Nanobody substitutions at the surface of peptide deformylase

A glutamine in a loop of the target, peptide deformylase from Candidatus Buchananbacteria, sat among three side chains of the starting nanobody. All structures and outcomes here were computed rather than measured, with each substitution judged from a prediction of the complex.

Target sequence, possibly a single domain: MVTALPLKIHPDPILHQTSRPLTAAEVTSPTIARLILDIEKTMKEHQGIGLAAVQVGQLVRLVLIATKDGSLALLNPAITSYSWKKETGEEGCLSIPNTYAQVKRSVRIKVKALDAKGKPLRFSAEGLFARVIQHEVDHTNGILITDRSKAVTTADQPANGRKR

Starting nanobody: QVQLQESGGGLVQAGGSLRLSCAASGSISSINAMGWYRQAPGKEREFVAGIFSNGFTYYADSVKGRFTISRDNDTVYLQMNSLKPEDTAVYYCAAANRAWSLTGGNMDYWGQGTQVTVSS

Predicted structure:
């Protein structure tokens, strides 16, 4: 049964823990297939652009990215290349409500992962897609946007043109 | 500042179609999300559909398959097909400079709304 899972909310210490890689047996298991569906439902209920398994309490290296072609599951994702060109942009996080941070990210990356069927994936990402992947991979390493930036803003404070 | 102007509302028979438009003007270069929300009398405002600048779209379950959101530069459209009386509401356009979610609390700018009335 596919169900939305409770989000883990900062300062829950699980969010700073490193997620373990999935084993080959786990990648194709019904348990992980179910988890992918549950994370997808959770991300959709929050209308989010990305979600990592640790954010729903599962310490495995699994992230989902919302794309125009549907949800993309990345199992055991690794960023194998970072562009020298970087861009600072505002990021939020479903696990840190009403909080935004200015985060510097590479504008282009190369990614290695497995898909939901265990098939190897290799691709380049740029722009917002690259930013979201870097954000979600950080979650698998226990890194939050508040660890990447000291310039953190809450929803009730003015920030560089933002009106709340 | 960003101004949002909705248009395209009106009265339509059940089963009919309408196309809403939302034109954004002002300081629009940093908008990464736009969406449509609606509020029926006596109900809370609810999410209808939204689009991030990278093309990701979300739809409320109640409209999935019937409504399509699209974007052309600084204008966002909502194509509403197979309209039902329960779709009757004021439809609001909203936008955010940098949103990680399309929930209404993440939207920075709101239009004044356009009425959609679906008669049985």
């Amino acid at each position: 049964m596919v169900t939305a899972l409770p989000l883990k909310i900062h300062p829950d210490p699980i969010l700073h823990q490193t997620s373990r890689p999935l084993t080959a047996a786990e990648v194709t298991s019904p348990t992980i297939a179910r988890l992918i569906l549950d994370i997808e439902k959770t991300m959709k209920e929050h209308q989010g652009i990305g979600l990592a398994a640790v954010q729903v309490g599962q310490l495995v290296r699994l992230v989902l990215i919302a794309t125009k072609d549907g949800s993309l599951a990345l199992l055991n994702p690794a960023i194998t290349s970072y562009s020298w060109k970087k861009e600072t942009g505002e990021e939020g996080c479903l696990s840190i409500p009403n909080t935004y941070a200015q985060v510097k990210r590479s504008v282009r990356i190369k990614v290695k992962a497995l898909d939901a069927k265990g098939k190897p994936l290799r691709f380049s990402a740029e722009g917002l897609f690259a930013r979201v992947i870097q954000h979600e991979v950080d979650h698998t390493n226990g890194i939050l946007i508040t660890d990447r930036s000291k310039a953190v803003t809450t929803a009730d404070q003015p920030a560089n043109g933002r009106k709340r | 500042q960003v101004q949002l102007q909705e248009s395209g509302g009106g009265l339509v028979q059940a089963g009919g179609s309408l196309r809403l438009s939302c034109a954004a003007s002002g300081s629009i270069s940093s908008i990464n999300a736009m969406g449509w929300y609606r509020q029926a009398p006596g109900k809370e405002r609810e999410f209808v559909a939204g689009i991030f600048s990278n093309g990701f779209t979300y739809y409320a379950d109640s409209v999935k398959g019937r409504f399509t959101i699209s974007r052309d530069n600084d204008t966002v459209y909502l194509q509403m097909n197979s309209l039902k009386p329960e779709d009757t509401a004021v439809y609001y356009c909203a936008a955010a400079n940098r949103a990680w979610s399309l929930t209404g609390g993440n939207m920075d700018y709101w239009g004044q709304g356009t009425q959609v009335t679906v008669s049985s």

Numbering runs sequentially along each chain, not by an antibody scheme. The glutamine was target Gln47, contacted by the nanobody's framework Phe47, CDR2 Tyr58 and CDR3 Leu102. Nearby, CDR3 Trp100 packed against target Ile49, Glu91, Gly92, Arg131, Val132 and His135. Each mutant was built on and compared with the template, meaning the best design up to that point.

R98P+S101T: predicted binding deteriorated sharply versus the template. In CDR3, Arg98 had rested against target Glu90, and Ser101 had hydrogen-bonded to the backbone of target His46. The mutant could not be placed reliably. Proline restricts the backbone and threonine adds a branch, so either might have disturbed the loop around nanobody Trp100.

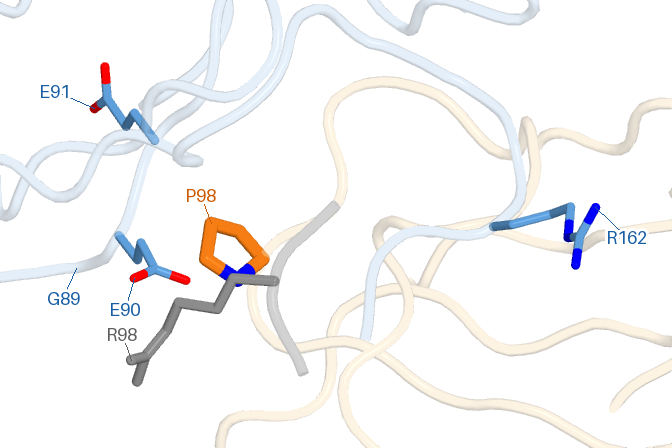
R98P beside target Glu90, Glu91 and Arg162, with the old side chain gray, the new one orange and target residues blue. Dashes in these pictures mark polar contacts in a single prediction; the text counts only contacts that most of the models share.

In the Y58D+M107A mutant, the modelled association with the target was far weaker than in the template. Tyr58 had packed against target Lys44, Gln47 and Gly48 and hydrogen-bonded to the Gly48 backbone, whereas CDR3 Met107 had no consistent partner. No dependable pose emerged. A short, charged aspartate probably could not replace the ring, although the alanine may also have contributed.

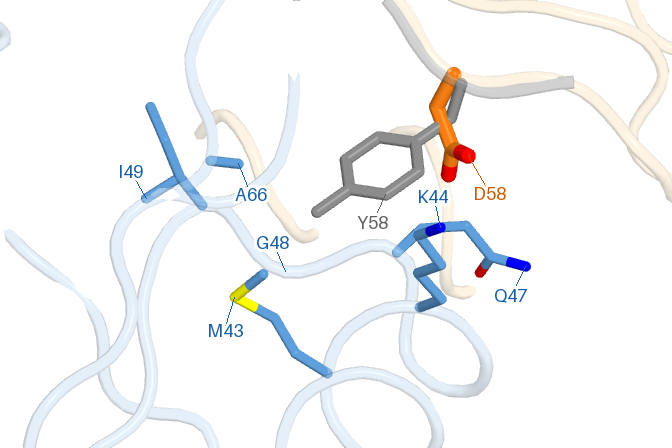
Y58D laid onto the earlier design's pose, near target Lys44, Gln47 and Gly48.

For the Y58F mutant, the interface was predicted to bind worse, and its placement was uncertain. Phenylalanine kept the CDR2 ring and removed only the hydroxyl, which suggested that the hydrogen bond to target Gly48 mattered in its own right.

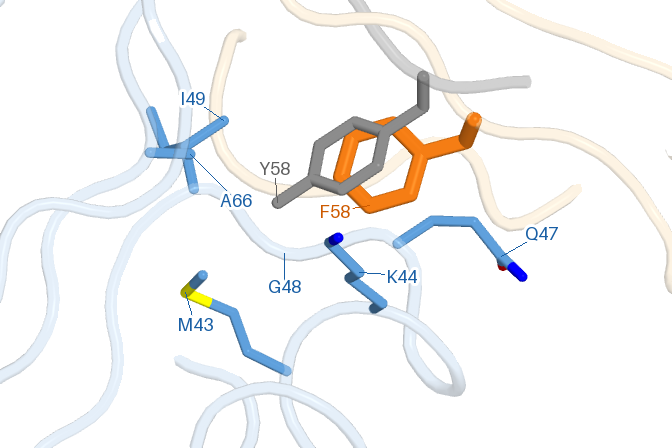
Y58F with target Lys44, Gln47 and Gly48.

G55T: computed binding fell steeply versus the template. Gly55 in CDR2 had only grazed target Lys68, and the mutant found no convincing pose. So faint a contact hardly explained the loss. Glycine may have allowed a backbone turn that branched threonine resists.

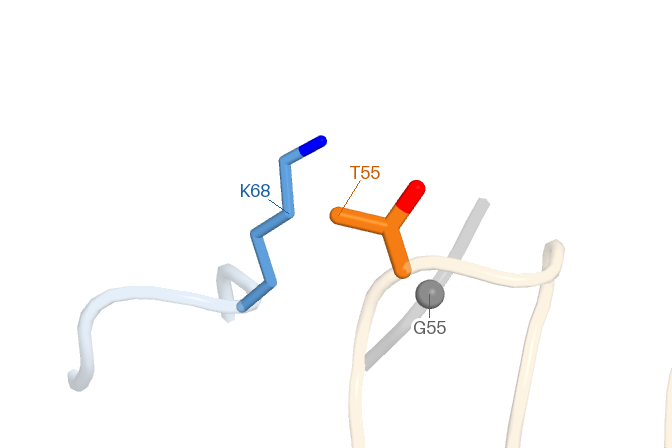
G55T laid onto the earlier design's pose, near target Lys68.

In the Y58K+M107L mutant, predicted attachment was much weaker than in the template, again without a trustworthy pose. Leucine was a mild exchange for the unengaged Met107. Lysine seemed the likelier cause, since it gave up the tyrosine's ring and hydroxyl and put a positive charge near target Lys44.

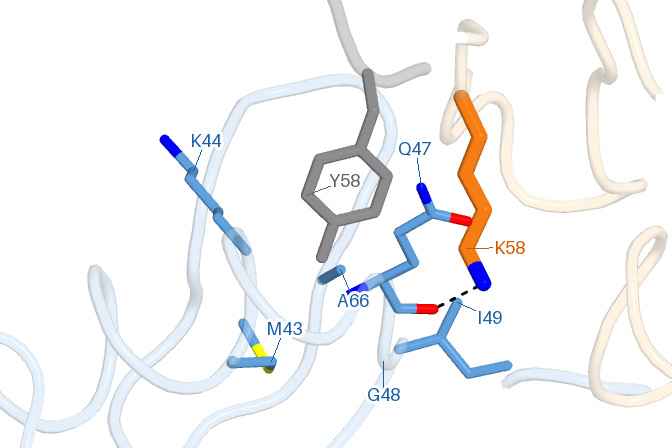
Y58K with target Lys44, Gln47 and Gly48.

For the F56H+M107Q mutant, the interface was expected to bind about as well as before. In CDR2, His56 retained phenylalanine's packing against target Ala66 and Thr67 and added a hydrogen bond to the Thr67 backbone. Gln107, like methionine, made no lasting contact. The pose shifted and nanobody Arg98 formed a salt bridge with target Glu90, but these additions brought no net gain, so the starting design remained the template.

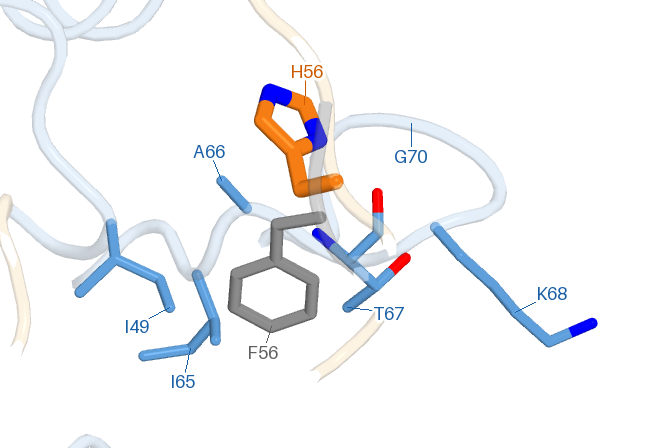
F56H with target Ala66, Thr67 and Lys68.

N54F+G105N: predicted binding improved over the template. Asn54 in CDR2 had packed only on target Leu128, whereas Phe54 also reached Ile49, Ala66 and Thr67, a largely nonpolar patch well suited to a ring. In CDR3, Asn105 hydrogen-bonded to target Asn98, where glycine had offered no steady contact. Either gain could have outweighed the lost bond between nanobody Ser101 and target His46. Both substitutions entered the template.

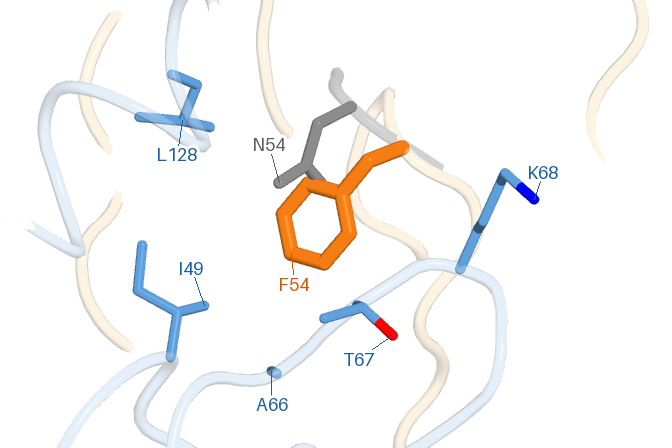
N54F among target Ile49, Ala66, Thr67 and Leu128.

In the S30R+A33L mutant, the computed association was weaker than in the template. Neither CDR1 position engaged the target consistently, before or after. Nanobody Trp100 lost its packing against target Ile49, hinting at an indirect effect on CDR3 that could not be assigned to either substitution.

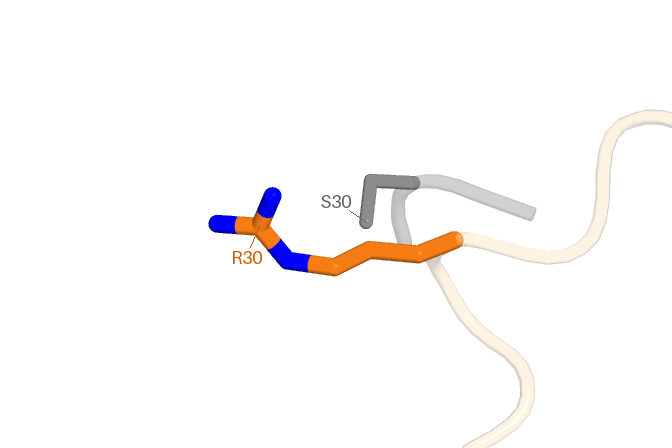
S30R, with no target residue close enough to be drawn.

For the A33L+M107Y mutant, the interface was predicted to bind far better. Both positions had lacked steady contacts. Now Leu33 brushed target Gln47, and Tyr107 both packed against it and hydrogen-bonded to it, as a ring bearing a hydroxyl can. The pose shifted, bringing nanobody Phe56 onto target Met43, Lys44 and Ser71. The cost was Phe54's packing on target Ile49 and the hydrogen bonds from nanobody Leu102 and Asn106 to target Gln47 and Tyr100, respectively. Tyrosine was a plausible driver but was never tested alone, and the pair was carried forward.

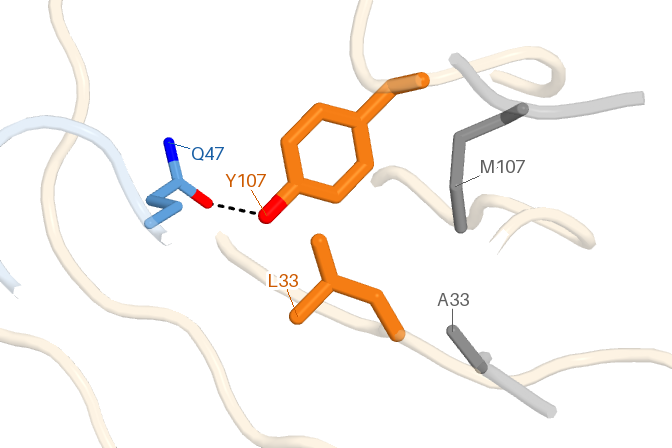
M107Y and A33L beside target Gln47.

F52L+F56M: modelled binding deteriorated greatly versus the template. In CDR2, Phe52 had lain against target Ile49, while Phe56 had spanned target Met43, Lys44, Ala66, Gly70 and Ser71. The mutant had no reliable pose. Both replacements were hydrophobic, so flat, rigid shape probably mattered at one or both positions.

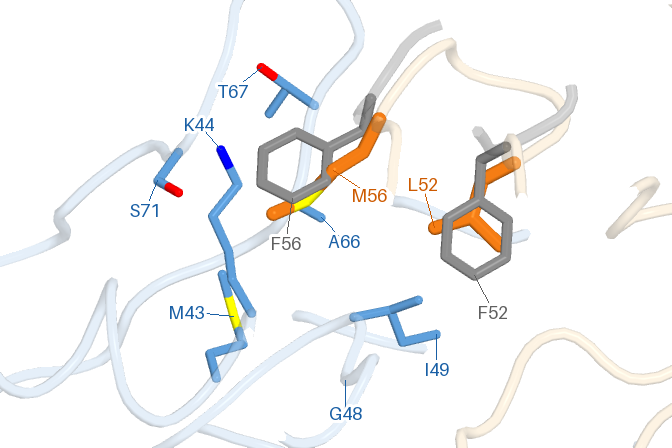
F56M and F52L near target Met43, Lys44, Ile49, Ala66 and Ser71.

In the R98Y+N106A mutant, the predicted hold on the target was far weaker than in the template. Arg98 had by now been packing on target Glu90 and Tyr100 and forming a salt bridge with Glu90, which neutral Tyr98 scarcely reached. Asn106 had skimmed target His46 and Gln47, and Ala106 merely skimmed target Tyr100. The pose moved, and nanobody Trp100 and Ser101 lost hydrogen bonds to the target backbone. Losing the charge pair was a likely, though unisolated, cause.

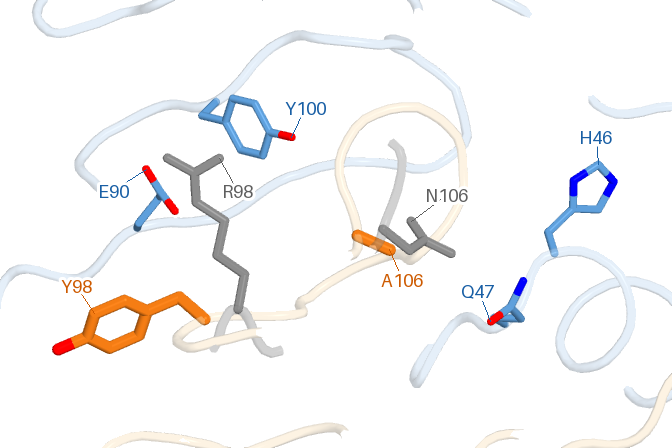
R98Y and N106A with target His46, Gln47, Glu90 and Tyr100.

For the N97R mutant, the interface was computed to bind better. Neither side chain at this CDR3 position made steady contact, so the benefit was presumably indirect. Nanobody Phe52 gained packing on target Leu128, and Ser101 switched its hydrogen bond from the backbone of target His46 to that of Gln47. This mutant became the template.

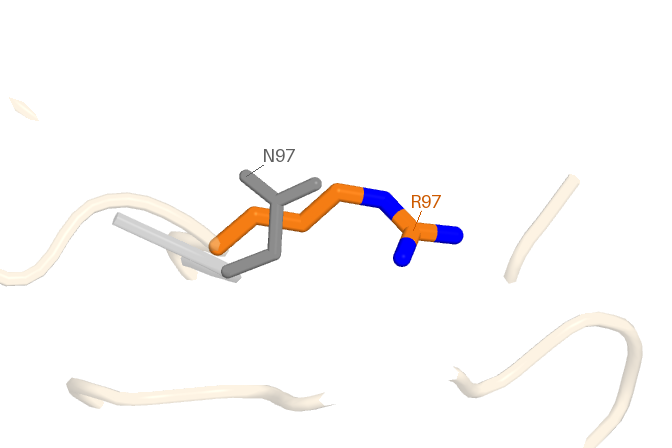
N97R, with no target residue near enough to be drawn.

G104L: expected binding declined versus the template. Neither residue held a contact with the target, but the CDR3 neighbours Ser101 and Thr103 lost their hydrogen bonds to the backbone of target Gln47 and Leu94, respectively. Leucine may have denied the loop a shape that glycine permitted.

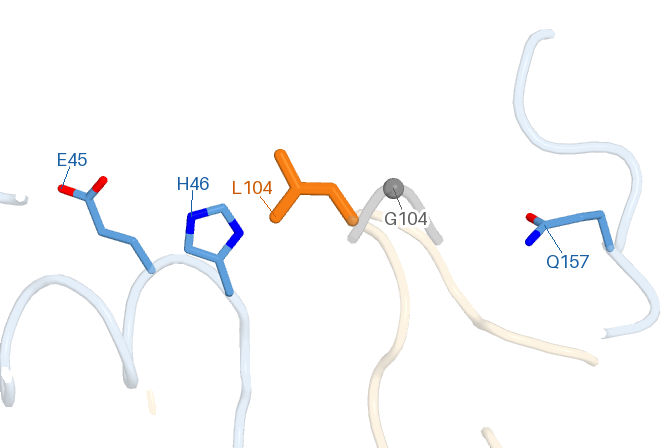
G104L near target Glu45, His46 and Gln157.

In the Y58Q mutant, the predicted association was much weaker than in the template. Glutamine still packed on target Gln47 but lost target Lys44 and the hydrogen bond to Gly48. Nanobody Phe52 lost target Leu128, while Phe54 and Phe56 traded some partners. A flexible amide apparently could not present a hydrogen-bond donor as the rigid ring had.

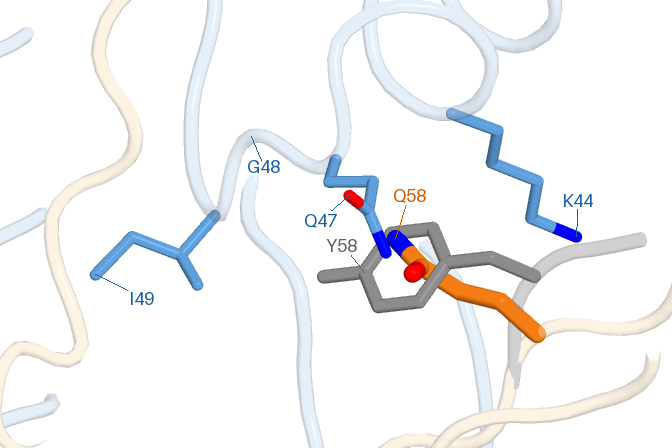
Y58Q with target Lys44, Gln47 and Gly48.

For the Y58W+T103F mutant, the modelled interface bound far worse. Trp58 packed against target Lys44, Gln47 and Ile49 but made no hydrogen bond to Gly48. In CDR3, Phe103 surrendered threonine's bond to the target Leu94 backbone and only glanced off target Tyr100. The pose shifted, and nanobody Phe56 lost target Met43 and Ser71. Added bulk seemingly did not compensate for the lost polar contacts.

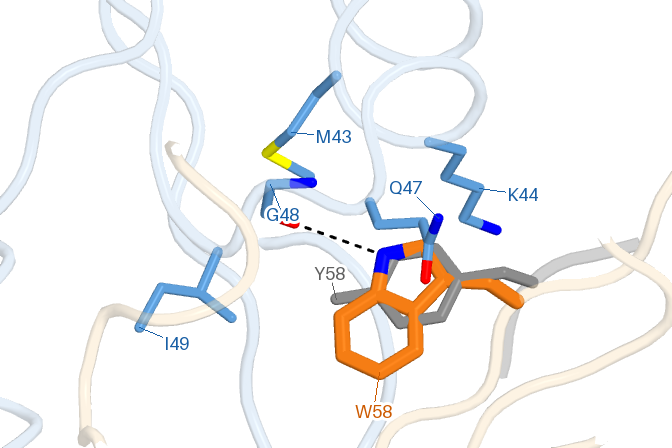
Y58W with target Lys44, Gln47, Gly48 and Ile49.

L33K+Y58R: predicted binding dropped heavily versus the template. Leu33 had settled against target Gln47, whereas Lys33 found no regular partner. Arg58 kept only the Gln47 packing, losing target Lys44 and the Gly48 hydrogen bond, and the pose shifted. Both flexible, charged side chains probably fitted poorly here, and arginine may also have been repelled by target Lys44.

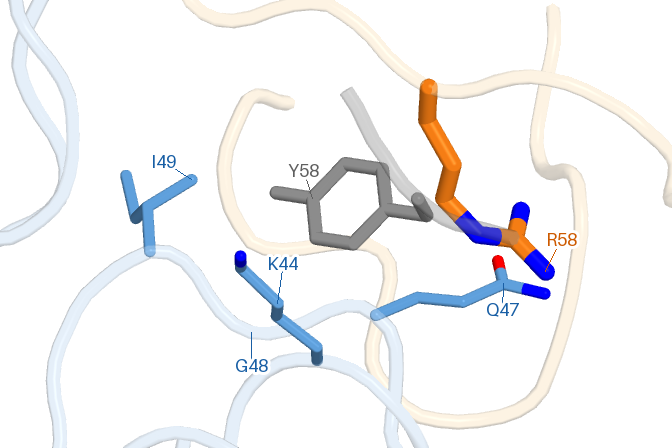
Y58R with target Lys44, Gln47 and Gly48.

The best design overall was therefore the N97R mutant, carrying A33L+N54F+N97R+G105N+M107Y. It had a confidently modelled interface and was predicted to bind far better than the start.

Final nanobody: QVQLQESGGGLVQAGGSLRLSCAASGSISSINLMGWYRQAPGKEREFVAGIFSFGFTYYADSVKGRFTISRDNDTVYLQMNSLKPEDTAVYYCAAARRAWSLTGNNYDYWGQGTQVTVSS

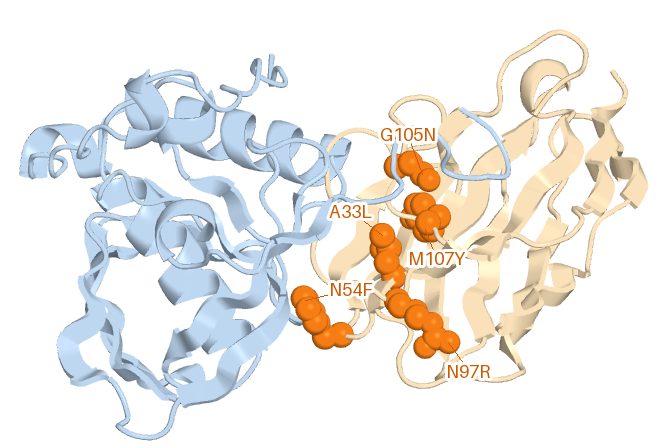
The whole final complex, with the target pale blue, the nanobody pale orange and side chains that differ from the start as orange spheres.

The predictions favored a nanobody that surrounded target Gln47 with Leu33, Phe47, Tyr58, Ser101 and Tyr107, combining packing with hydrogen bonds. The clearest preference was for tyrosine at nanobody position 58, with its ring against target Lys44 and Gln47 and its hydroxyl available to the Gly48 backbone. Every mutant replacing it fared worse. Rings were also favored at CDR2 positions 52, 54 and 56, covering target Met43, Ile49, Ala66 and Leu128, although histidine was tolerated at 56 in an earlier template.

In CDR3, the favored arrangement had arginines at 97 and 98, the latter paired with target Glu90, and small hydroxyl side chains at 101 and 103 bonding to target backbone. Nanobody Trp100 packed broadly against target Ile49, Arg131, Val132 and His135, but was never varied. The predictions argued against enlarging nanobody Gly55 or Gly104, replacing the CDR2 rings with flexible chains, or trading a hydrogen bond to the target backbone for bulk alone.